Designing a minibinder for an edge of galectin

A site made of β-strands and loops poses a double chemical problem. Its exposed backbone groups need hydrogen-bond partners once water is displaced, while its mixture of oily and charged side chains calls for a matching surface. Our target is such a site on the galectin of Soboliphyme baturini, and our binder has 92 residues.

Target sequence: MERKGRSCNLEFVRRQQVGKSQSLRLSGLPLQKAKRINVNLLTERENVALQISFRFDENCIVRNSQFDQAWQNEEREGKFCLAKDTLFDVEVDNKPYAFQVRINGDHFCAYAHRTDPKELTKVCVDGDLELLFLELK

Starting binder: MPKLTVTIVFPRIDEASGELEAFSEVFETLEERYGLEVDSITLRARGRGADLAVERDPETGELTAARLNVPEDSDPREAAERLLRAVLEALR

Computed backbone of the complex, before any changes:
Amino acid sequence: MERKGRSCNLEFVRRQQVGKSQSLRLSGLPLQKAKRINVNLLTERENVALQISFRFDENCIVRNSQFDQAWQNEEREGKFCLAKDTLFDVEVDNKPYAFQVRINGDHFCAYAHRTDPKELTKVCVDGDLELLFLELK
Amino acid sequence: MPKLTVTIVFPRIDEASGELEAFSEVFETLEERYGLEVDSITLRARGRGADLAVERDPETGELTAARLNVPEDSDPREAAERLLRAVLEALR
Repeated sequence: MERKGRSCNLEFVRRQQVGKSQSLRLSGLPLQKAKRINVNLLTERENVALQISFRFDENCIVRNSQFDQAWQNEEREGKFCLAKDTLFDVEVDNKPYAFQVRINGDHFCAYAHRTDPKELTKVCVDGDLELLFLELK
Repeated sequence: MPKLTVTIVFPRIDEASGELEAFSEVFETLEERYGLEVDSITLRARGRGADLAVERDPETGELTAARLNVPEDSDPREAAERLLRAVLEALR
């Protein structure tokens, strides 16, 4: 029986606290026909400091930043490790020089800071998943 | 310095943006007006436990955690206010 669901569209604003947080963790269940899931860390000016885009339709996890409405250079290294209808976990640790990204407990990538991570004010999660857990710590 | 861990349980968190705005205001109030450090915020879909609870360090008596289950179809401002009042009552 096909699993019914709707796309996620969550915004969580924590102006001072997102910039001070040491980690973001989330877990969720990609929908049966999932195409894309995006995790975004944003600044007050709506710049995207980091987007992690899980693209089932490209078999790729794309990381990028957006400044002044212009996407920058993509980072595409790494094996696509999510599956539809299979629970996954993502942890983004805010380290001094980079975000460290773990997926399902394993190191996936380091994303060098392209803007001051202390300016983060918002976490957005959108796309083809049922979000089950989100933690800012 | 006291550090507060907050857990909010929703029926579904992936459509809770409006509800999260009310809670964000509570966290700002706790931090800016009452000087609490909200160290960790956890949002969960579907959970078990008491509808509203606070925890204290058994050695110091200081508030360490708060948990709220948000009922389906509840008023988000009312739910956020319940959390705020529970935390403030625990600080007395």

All structures and outcomes here are computed predictions, untested by experiment. At the start, the binder's second strand pairs with the target strand running from Leu132 to Leu136, and its first helix lies along target Asn9 to Arg15. Mutations are always in the binder, and each mutant is compared with its parent, the best design so far.

1. With Asp14Leu/Glu31Ser/Val38Glu, predicted binding drops sharply. In the parent, Asp14 rests against target Cys8, Glu31 forms a salt bridge with target Arg14, and the Val38 backbone hydrogen-bonds to target Gln17. The mutant cannot be placed reliably on the target. Serine cannot supply the salt bridge, which may be part of the cost.

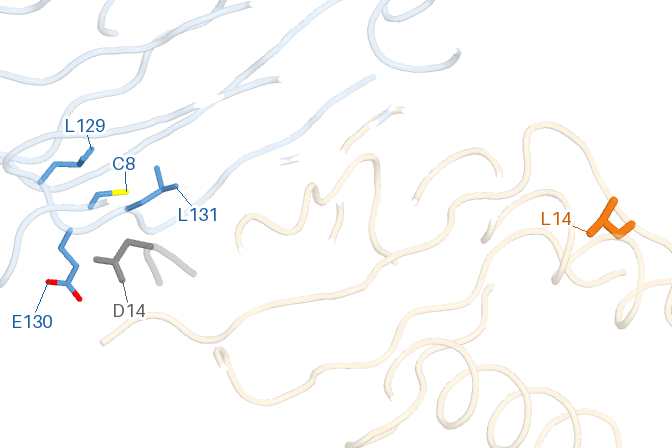
Asp14Leu laid onto the parent's pose, with the old side chain gray, the new one orange, and target Cys8, Leu129, Glu130 and Leu131 blue. In every panel, a dashed line is a polar contact in that particular model; the discussion ignores those that don't recur across predictions.

2. The computed outcome of Arg12Ala/Glu31Asp/Leu43Ala is a large loss of binding. Ala12 removes a positive charge near target Arg6, but Asp31 trades the salt bridge to target Arg14 for a hydrogen bond to target Gln17. Ala43 keeps the backbone bond to target Leu134, while binder Phe27 leaves target Phe12. Any relief of repulsion seems to be outweighed.

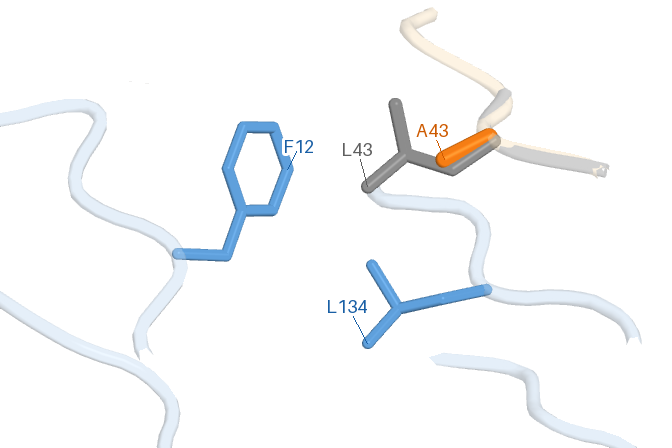
Leu43Ala beside target Phe12 and Leu134.

3. In silico, Leu20Trp/Ser24Ala/Phe27Met should lower affinity. Trp20 retains contact with target Phe12 and bonds to the backbone of target Val13, but gives up target Leu10. Ala24 lacks the hydroxyl that bonded to that same Val13, and Met27 loses the ring's contacts with target Phe12 and Arg14. The helix probably fits less well overall.

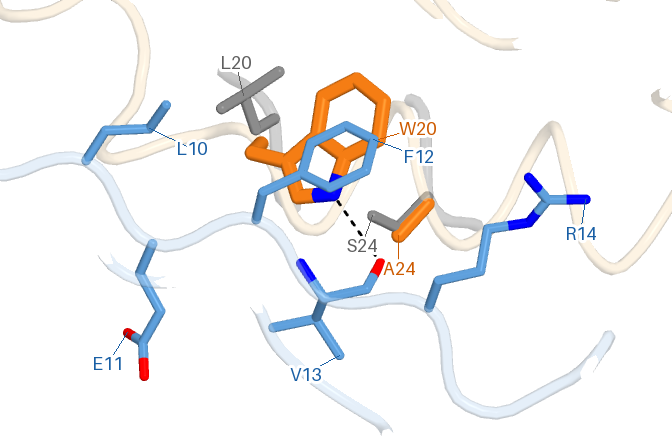
Leu20Trp and Ser24Ala with target Leu10 through Arg14.

4. After Glu15Ala/Leu20Glu/Asp39Val, the binder is expected to bind more loosely. Ala15 forfeits the salt bridge to target Arg6. Glu20 leaves the hydrophobic target pair Leu10 and Phe12 and lies against target Val13, close to the negative charge of target Glu11. Position 39 stays peripheral, so lost attraction and added repulsion are plausible causes.

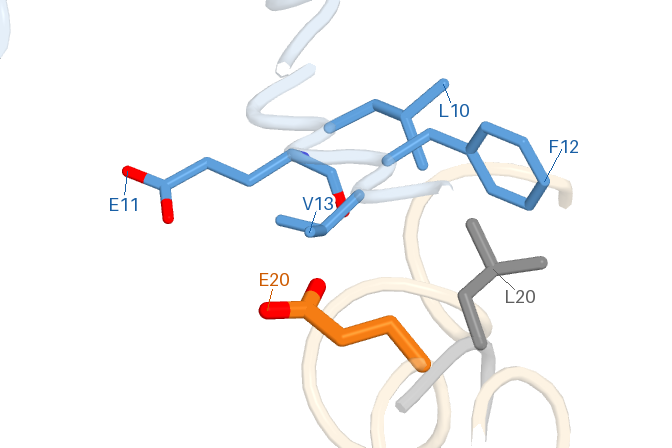
Leu20Glu with target Leu10, Glu11, Phe12 and Val13.

5. After Asp14Tyr/Ser17Met/Val38Trp, the modelled binder holds the target far more loosely than the parent does. No trustworthy bound arrangement emerges. All three side chains grow, and Met17 lacks the hydroxyl with which serine bonds to the backbone of target Asn9 and Glu11. Crowding and lost hydrogen bonds may both contribute.

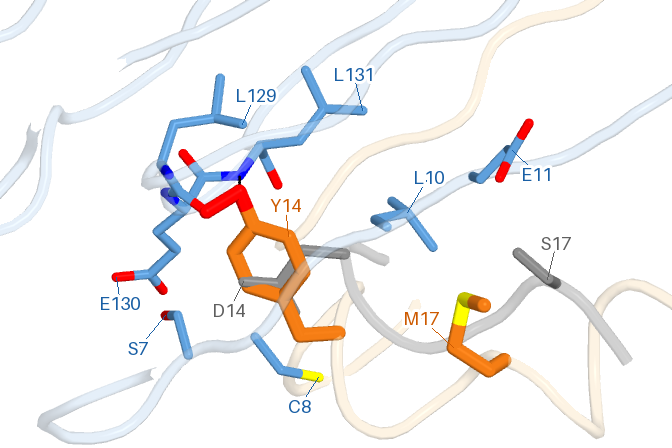
Asp14Tyr and Ser17Met near target Cys8, Leu10, Glu11 and Leu129 through Leu131.

6. With Ser17Thr/Thr29Glu/Glu31Arg, predicted binding falls steeply. Threonine keeps a hydroxyl, yet only grazes target Ser7 and Asn9. Arg31 reverses the charge that paired with target Arg14, and position 29 remains out of contact. The whole binder shifts, losing the bridge from its Glu15 to target Arg6 and the contact of its Leu20 with target Phe12.

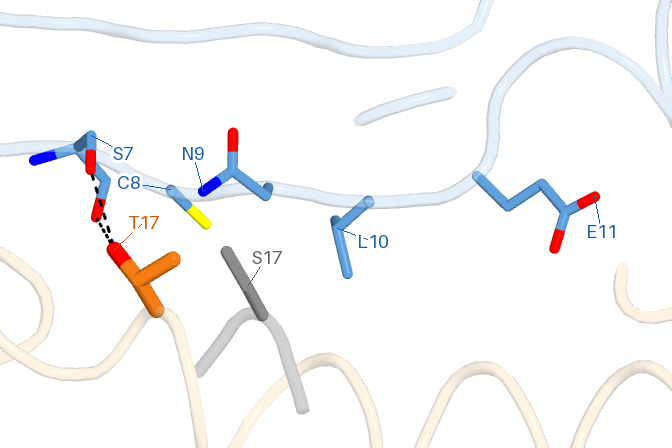
Ser17Thr beside target Ser7 through Glu11.

7. For Arg12Lys/Val38Leu/Leu43Gly, the computed outcome is a large loss of engagement. The mutant has no dependable placement, so we cannot read its contacts. Two mutations are conservative, whereas Gly43 strips the side chain from a residue paired with target Leu134. Glycine's flexibility may destabilize that strand, though this mutant does not isolate the effect.

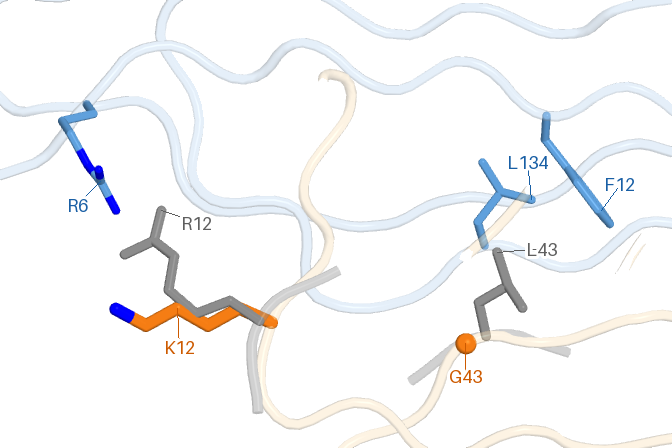
Leu43Gly and Arg12Lys laid onto the parent's pose, with target Arg6, Phe12 and Leu134.

8. In silico, Val38Asn/Ser40Asp/Arg44Glu should lower affinity greatly. The parent's Ser40 lies against target Lys137 and its Arg44 against target Phe133, but the mutant's position is uncertain. An acid near lysine looks attractive on paper. However, aspartate is a poor strand former, and the neighboring target Glu135 could repel it.

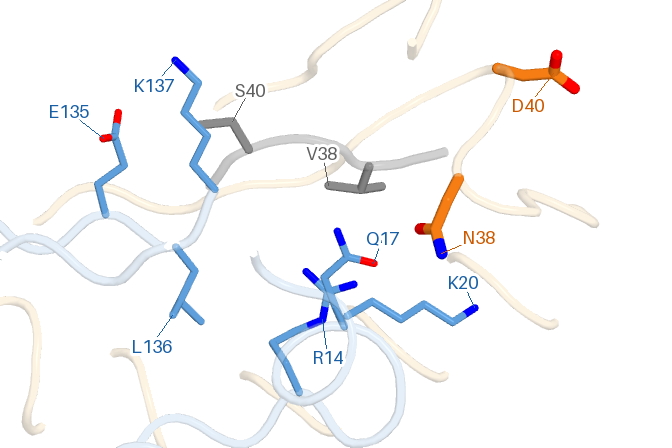
Ser40Asp and Val38Asn laid onto the parent's pose, near target Arg14, Gln17, Glu135 and Lys137.

9. After Ser17Ala/Ile41Val/Ala45Leu, binding is predicted to be looser. Ala17 loses the bonds to the target backbone, and Val41 keeps target Phe12 but no longer reaches target Arg14. The larger Leu45 now touches target Glu130, whose salt bridge with binder Arg46 disappears. Strand pairing survives at both 41 and 45, suggesting that the cost lies with side chains.

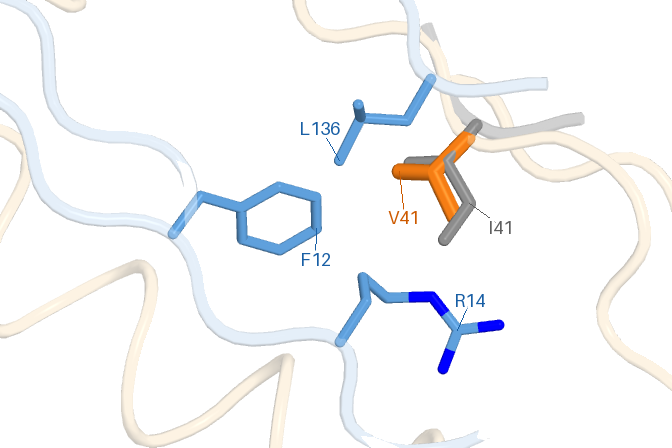
Ile41Val with target Phe12, Arg14 and Leu136.

10. After Arg12Lys/Glu15Val/Arg44Met, the modelled binder holds on about as tightly as the parent, which we keep. Lys12 no longer sits close to target Arg6, and Val15 cannot form the salt bridge to it, so the loss of a repulsion may offset the loss of an attraction. Met44 covers target Phe133 as arginine does, suggesting that this contact needs no charge.

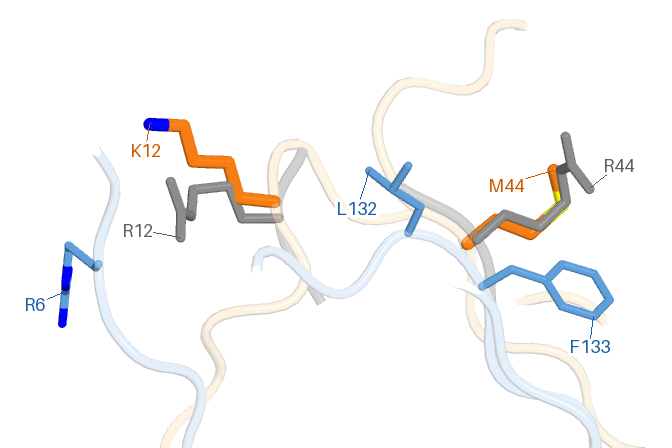
Arg44Met and Arg12Lys with target Arg6, Leu132 and Phe133.

11. With Arg12Glu/Leu43Val/Ala45Glu, predicted binding drops. Reversing the charge at 12 creates no bridge to target Arg6, and the glutamate merely brushes target Arg3. Both strand positions keep their backbone bonds, but Glu45 sits near target Glu130, a likely repulsion, and binder Ile13 loses target Leu132.

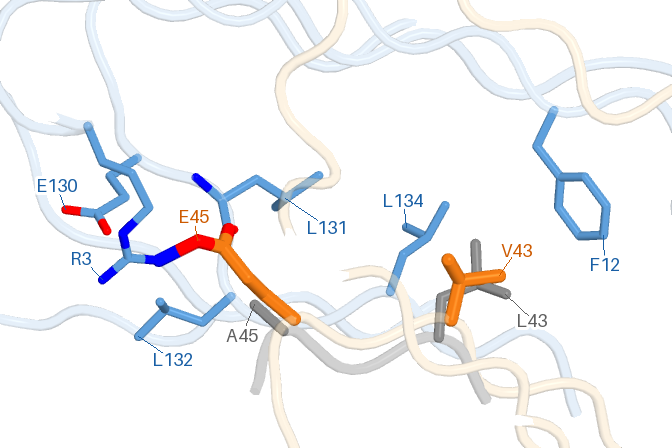
Ala45Glu and Leu43Val near target Phe12, Glu130, Leu132 and Leu134.

12. The computed result of Arg12Ala/Leu20Met/Phe27Arg is a large loss of binding. In the parent, Leu20 and Phe27 both lean on target Phe12. Here the binder shifts: Met20 meets target Asn9 and Leu10, Arg27 only skims target Leu136 and Lys137, and Ala12 has no lasting partner. Losing hydrophobic cover on the target ring is a reasonable explanation.

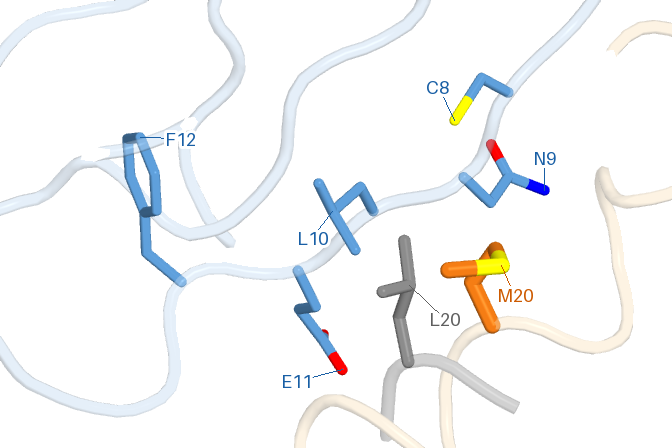
Leu20Met beside target Cys8 through Phe12.

13. In silico, Ala16Trp/Ser17Val/Leu43Val should weaken affinity severely. Trp16, like the alanine it replaces, finds no steady partner, and Val17 cannot make serine's hydrogen bonds. Val43 still pairs with target Leu134. The salt bridges from binder Glu15 and Glu28 to target Arg6 and Arg15 also vanish, suggesting a disturbance along the helix.

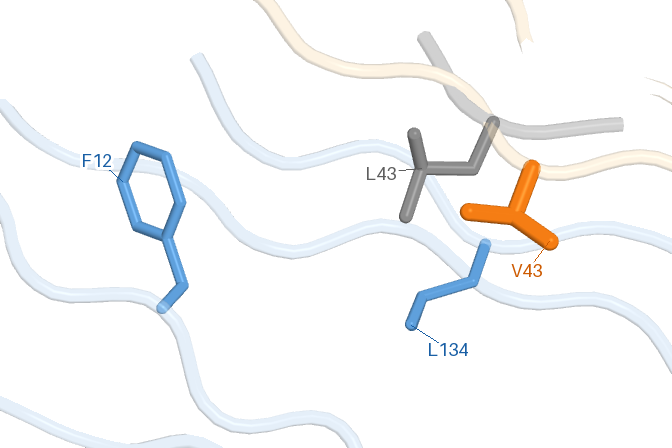
Leu43Val beside target Phe12 and Leu134.

14. After Asp14Glu/Thr42Ala/Arg44Val, the binder is expected to bind more tightly, and this mutant becomes the parent. Glu14 still touches target Cys8, and Val44 still touches target Phe133. Ala42 gives up a hydrogen bond to target Glu135 but nestles against it and Phe133. These similar contacts do not explain the gain, although valine's preference for strands may help.

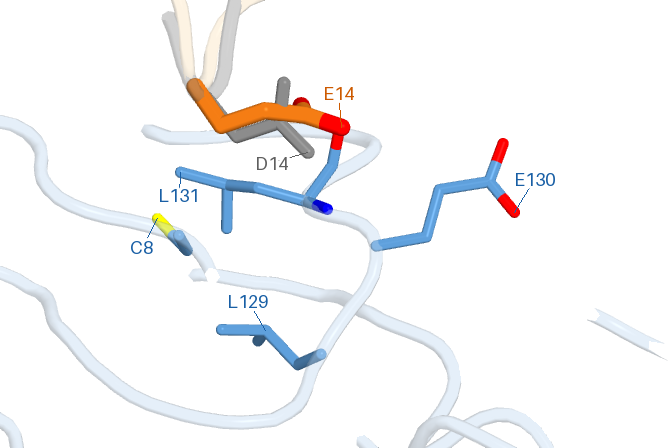
Asp14Glu with target Cys8, Leu129, Glu130 and Leu131.

15. After Glu28Pro/Asp39Ile/Leu43Phe, the modelled grip is looser than the new parent's. Phe43 keeps its backbone bond but moves its side-chain contact from target Leu134 to target Phe12, while position 39 remains marginal. Pro28 loses the salt bridge to target Arg15. Proline may also distort the helix, since binder Ser24 no longer bonds to target Val13.

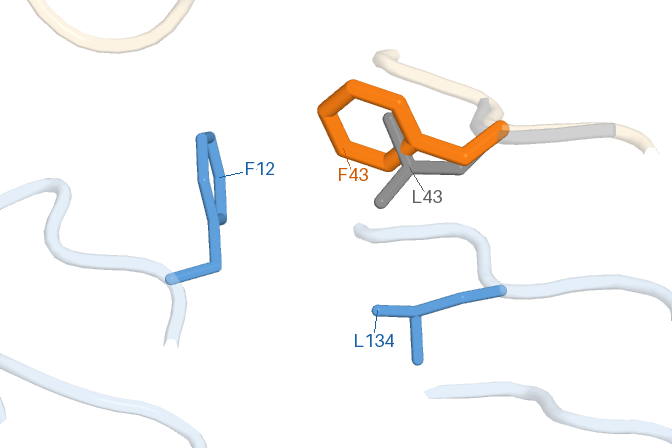
Leu43Phe beside target Phe12 and Leu134.

16. With Leu20Ile/Ala42Tyr/Arg46Leu, predicted binding drops heavily, and no convincing complex forms. Leu46 cannot preserve the salt bridge to target Glu130. Tyrosine may be too large where alanine meets target Phe133 and Glu135, and isoleucine's branching may fit poorly against target Leu10 and Phe12. We cannot separate these possibilities.

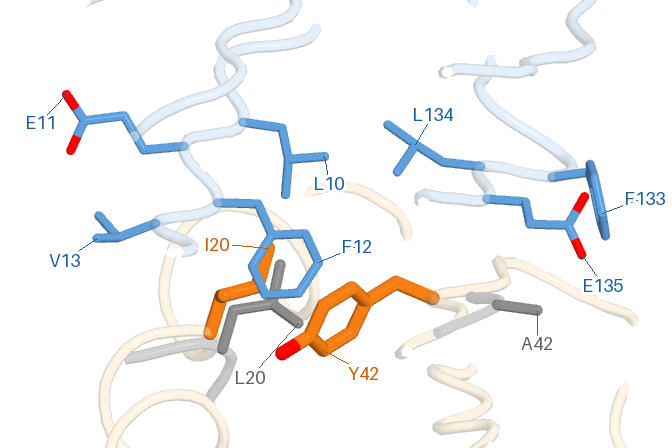
Ala42Tyr and Leu20Ile laid onto the parent's pose, near target Leu10, Phe12, Phe133 and Glu135.

17. The computed outcome of Glu19His/Ile41Val/Thr64Ser is improved binding, and all three mutations are carried forward. Positions 19 and 64 have no steady target contact before or after. Val41 releases target Arg14 but keeps target Phe12 and the backbone bond to target Leu136. Binder Glu14 gains contacts with target Glu130 and Leu131 as binder Arg46 loses its bridge. Ile41Val also occurs in the weaker-predicted mutant 9, so we cannot credit valine alone.

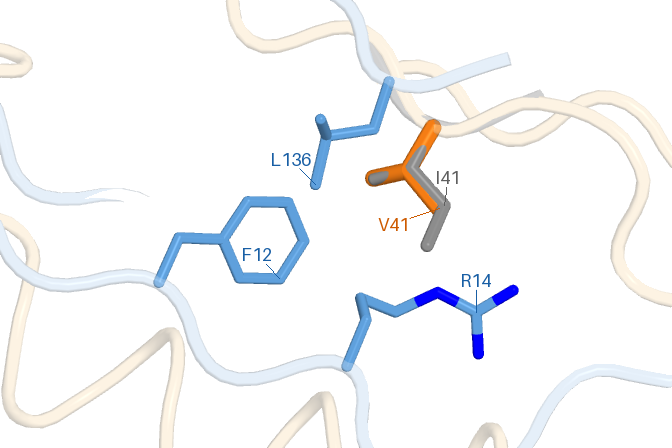
Ile41Val beside target Phe12, Arg14 and Leu136.

18. In silico, Ser40Glu/Val41Leu/Leu43Asn should lower affinity greatly, and the mutant cannot be positioned with confidence. In the parent, Ser40 hydrogen-bonds to target Glu135, Val41 meets target Phe12, and Leu43 lies against target Leu134. Placing an acid beside an acid and a polar amide against leucine probably undermines the paired strand.

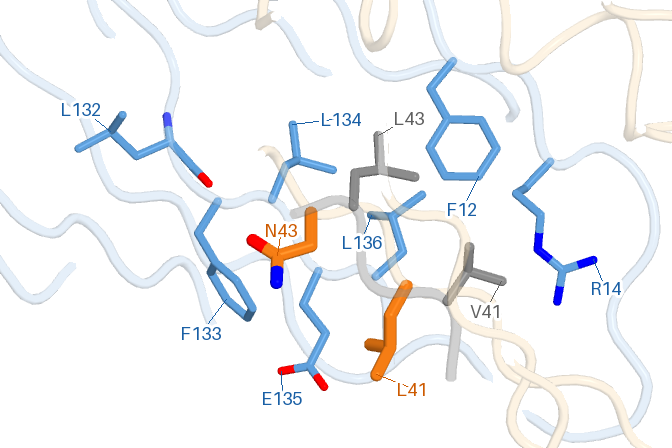
Leu43Asn and Val41Leu laid onto the parent's pose, with target Phe12, Arg14 and Leu132 through Leu136.

The best design by prediction is mutant 17, which differs from the start by Asp14Glu/Glu19His/Ile41Val/Thr42Ala/Arg44Val/Thr64Ser.

Final binder: MPKLTVTIVFPRIEEASGHLEAFSEVFETLEERYGLEVDSVALVARGRGADLAVERDPETGELSAARLNVPEDSDPREAAERLLRAVLEALR

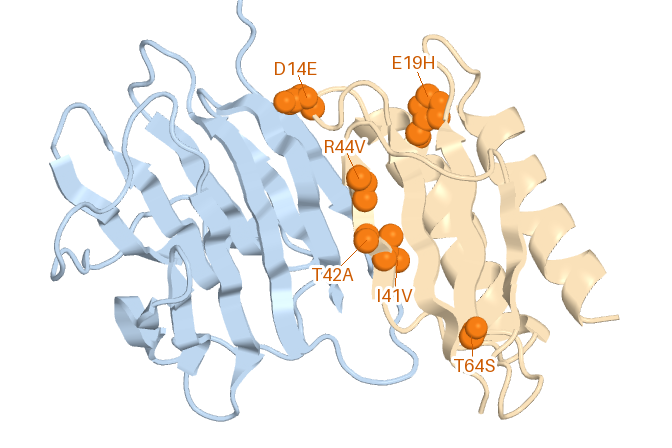
The final complex, with the target pale blue, the binder pale orange, and side chains that differ from the start as orange spheres.

What does this target want? Every mutant carries three mutations, so preferences at single positions are inferences. The predictions favor a binder strand whose positions 41, 43 and 45 pair through the backbone with target Leu136, Leu134 and Leu132. The favored side chains are valine or isoleucine at 41, leucine at 43 and alanine at 45. Between them, compact nonpolar Ala42 and Val44 meet target Phe133, while binder Ser40 offers a hydrogen bond to target Glu135.

Outside the strand, the predictions favor hydrophobic Ile13 against target Leu10 and Leu131 to Phe133, Leu20 against target Leu10 and Phe12, and serines at 17 and 24 to bond with the target backbone. Binder Glu14 reaches the backbone of target Leu131, and binder Glu15 and Glu31 pair with target Arg6 and Arg14, although mutant 10 suggests that the Glu15 bridge can be spared.

Every mutant that replaces binder Ser17, Leu20, Glu31, Val38 or Leu43 is predicted to bind less well, even when the replacement is conservative. The predictions also argue against acids at binder positions 20, 40 and 45, which lie near target glutamates, and against proline in the helix or glycine in the paired strand.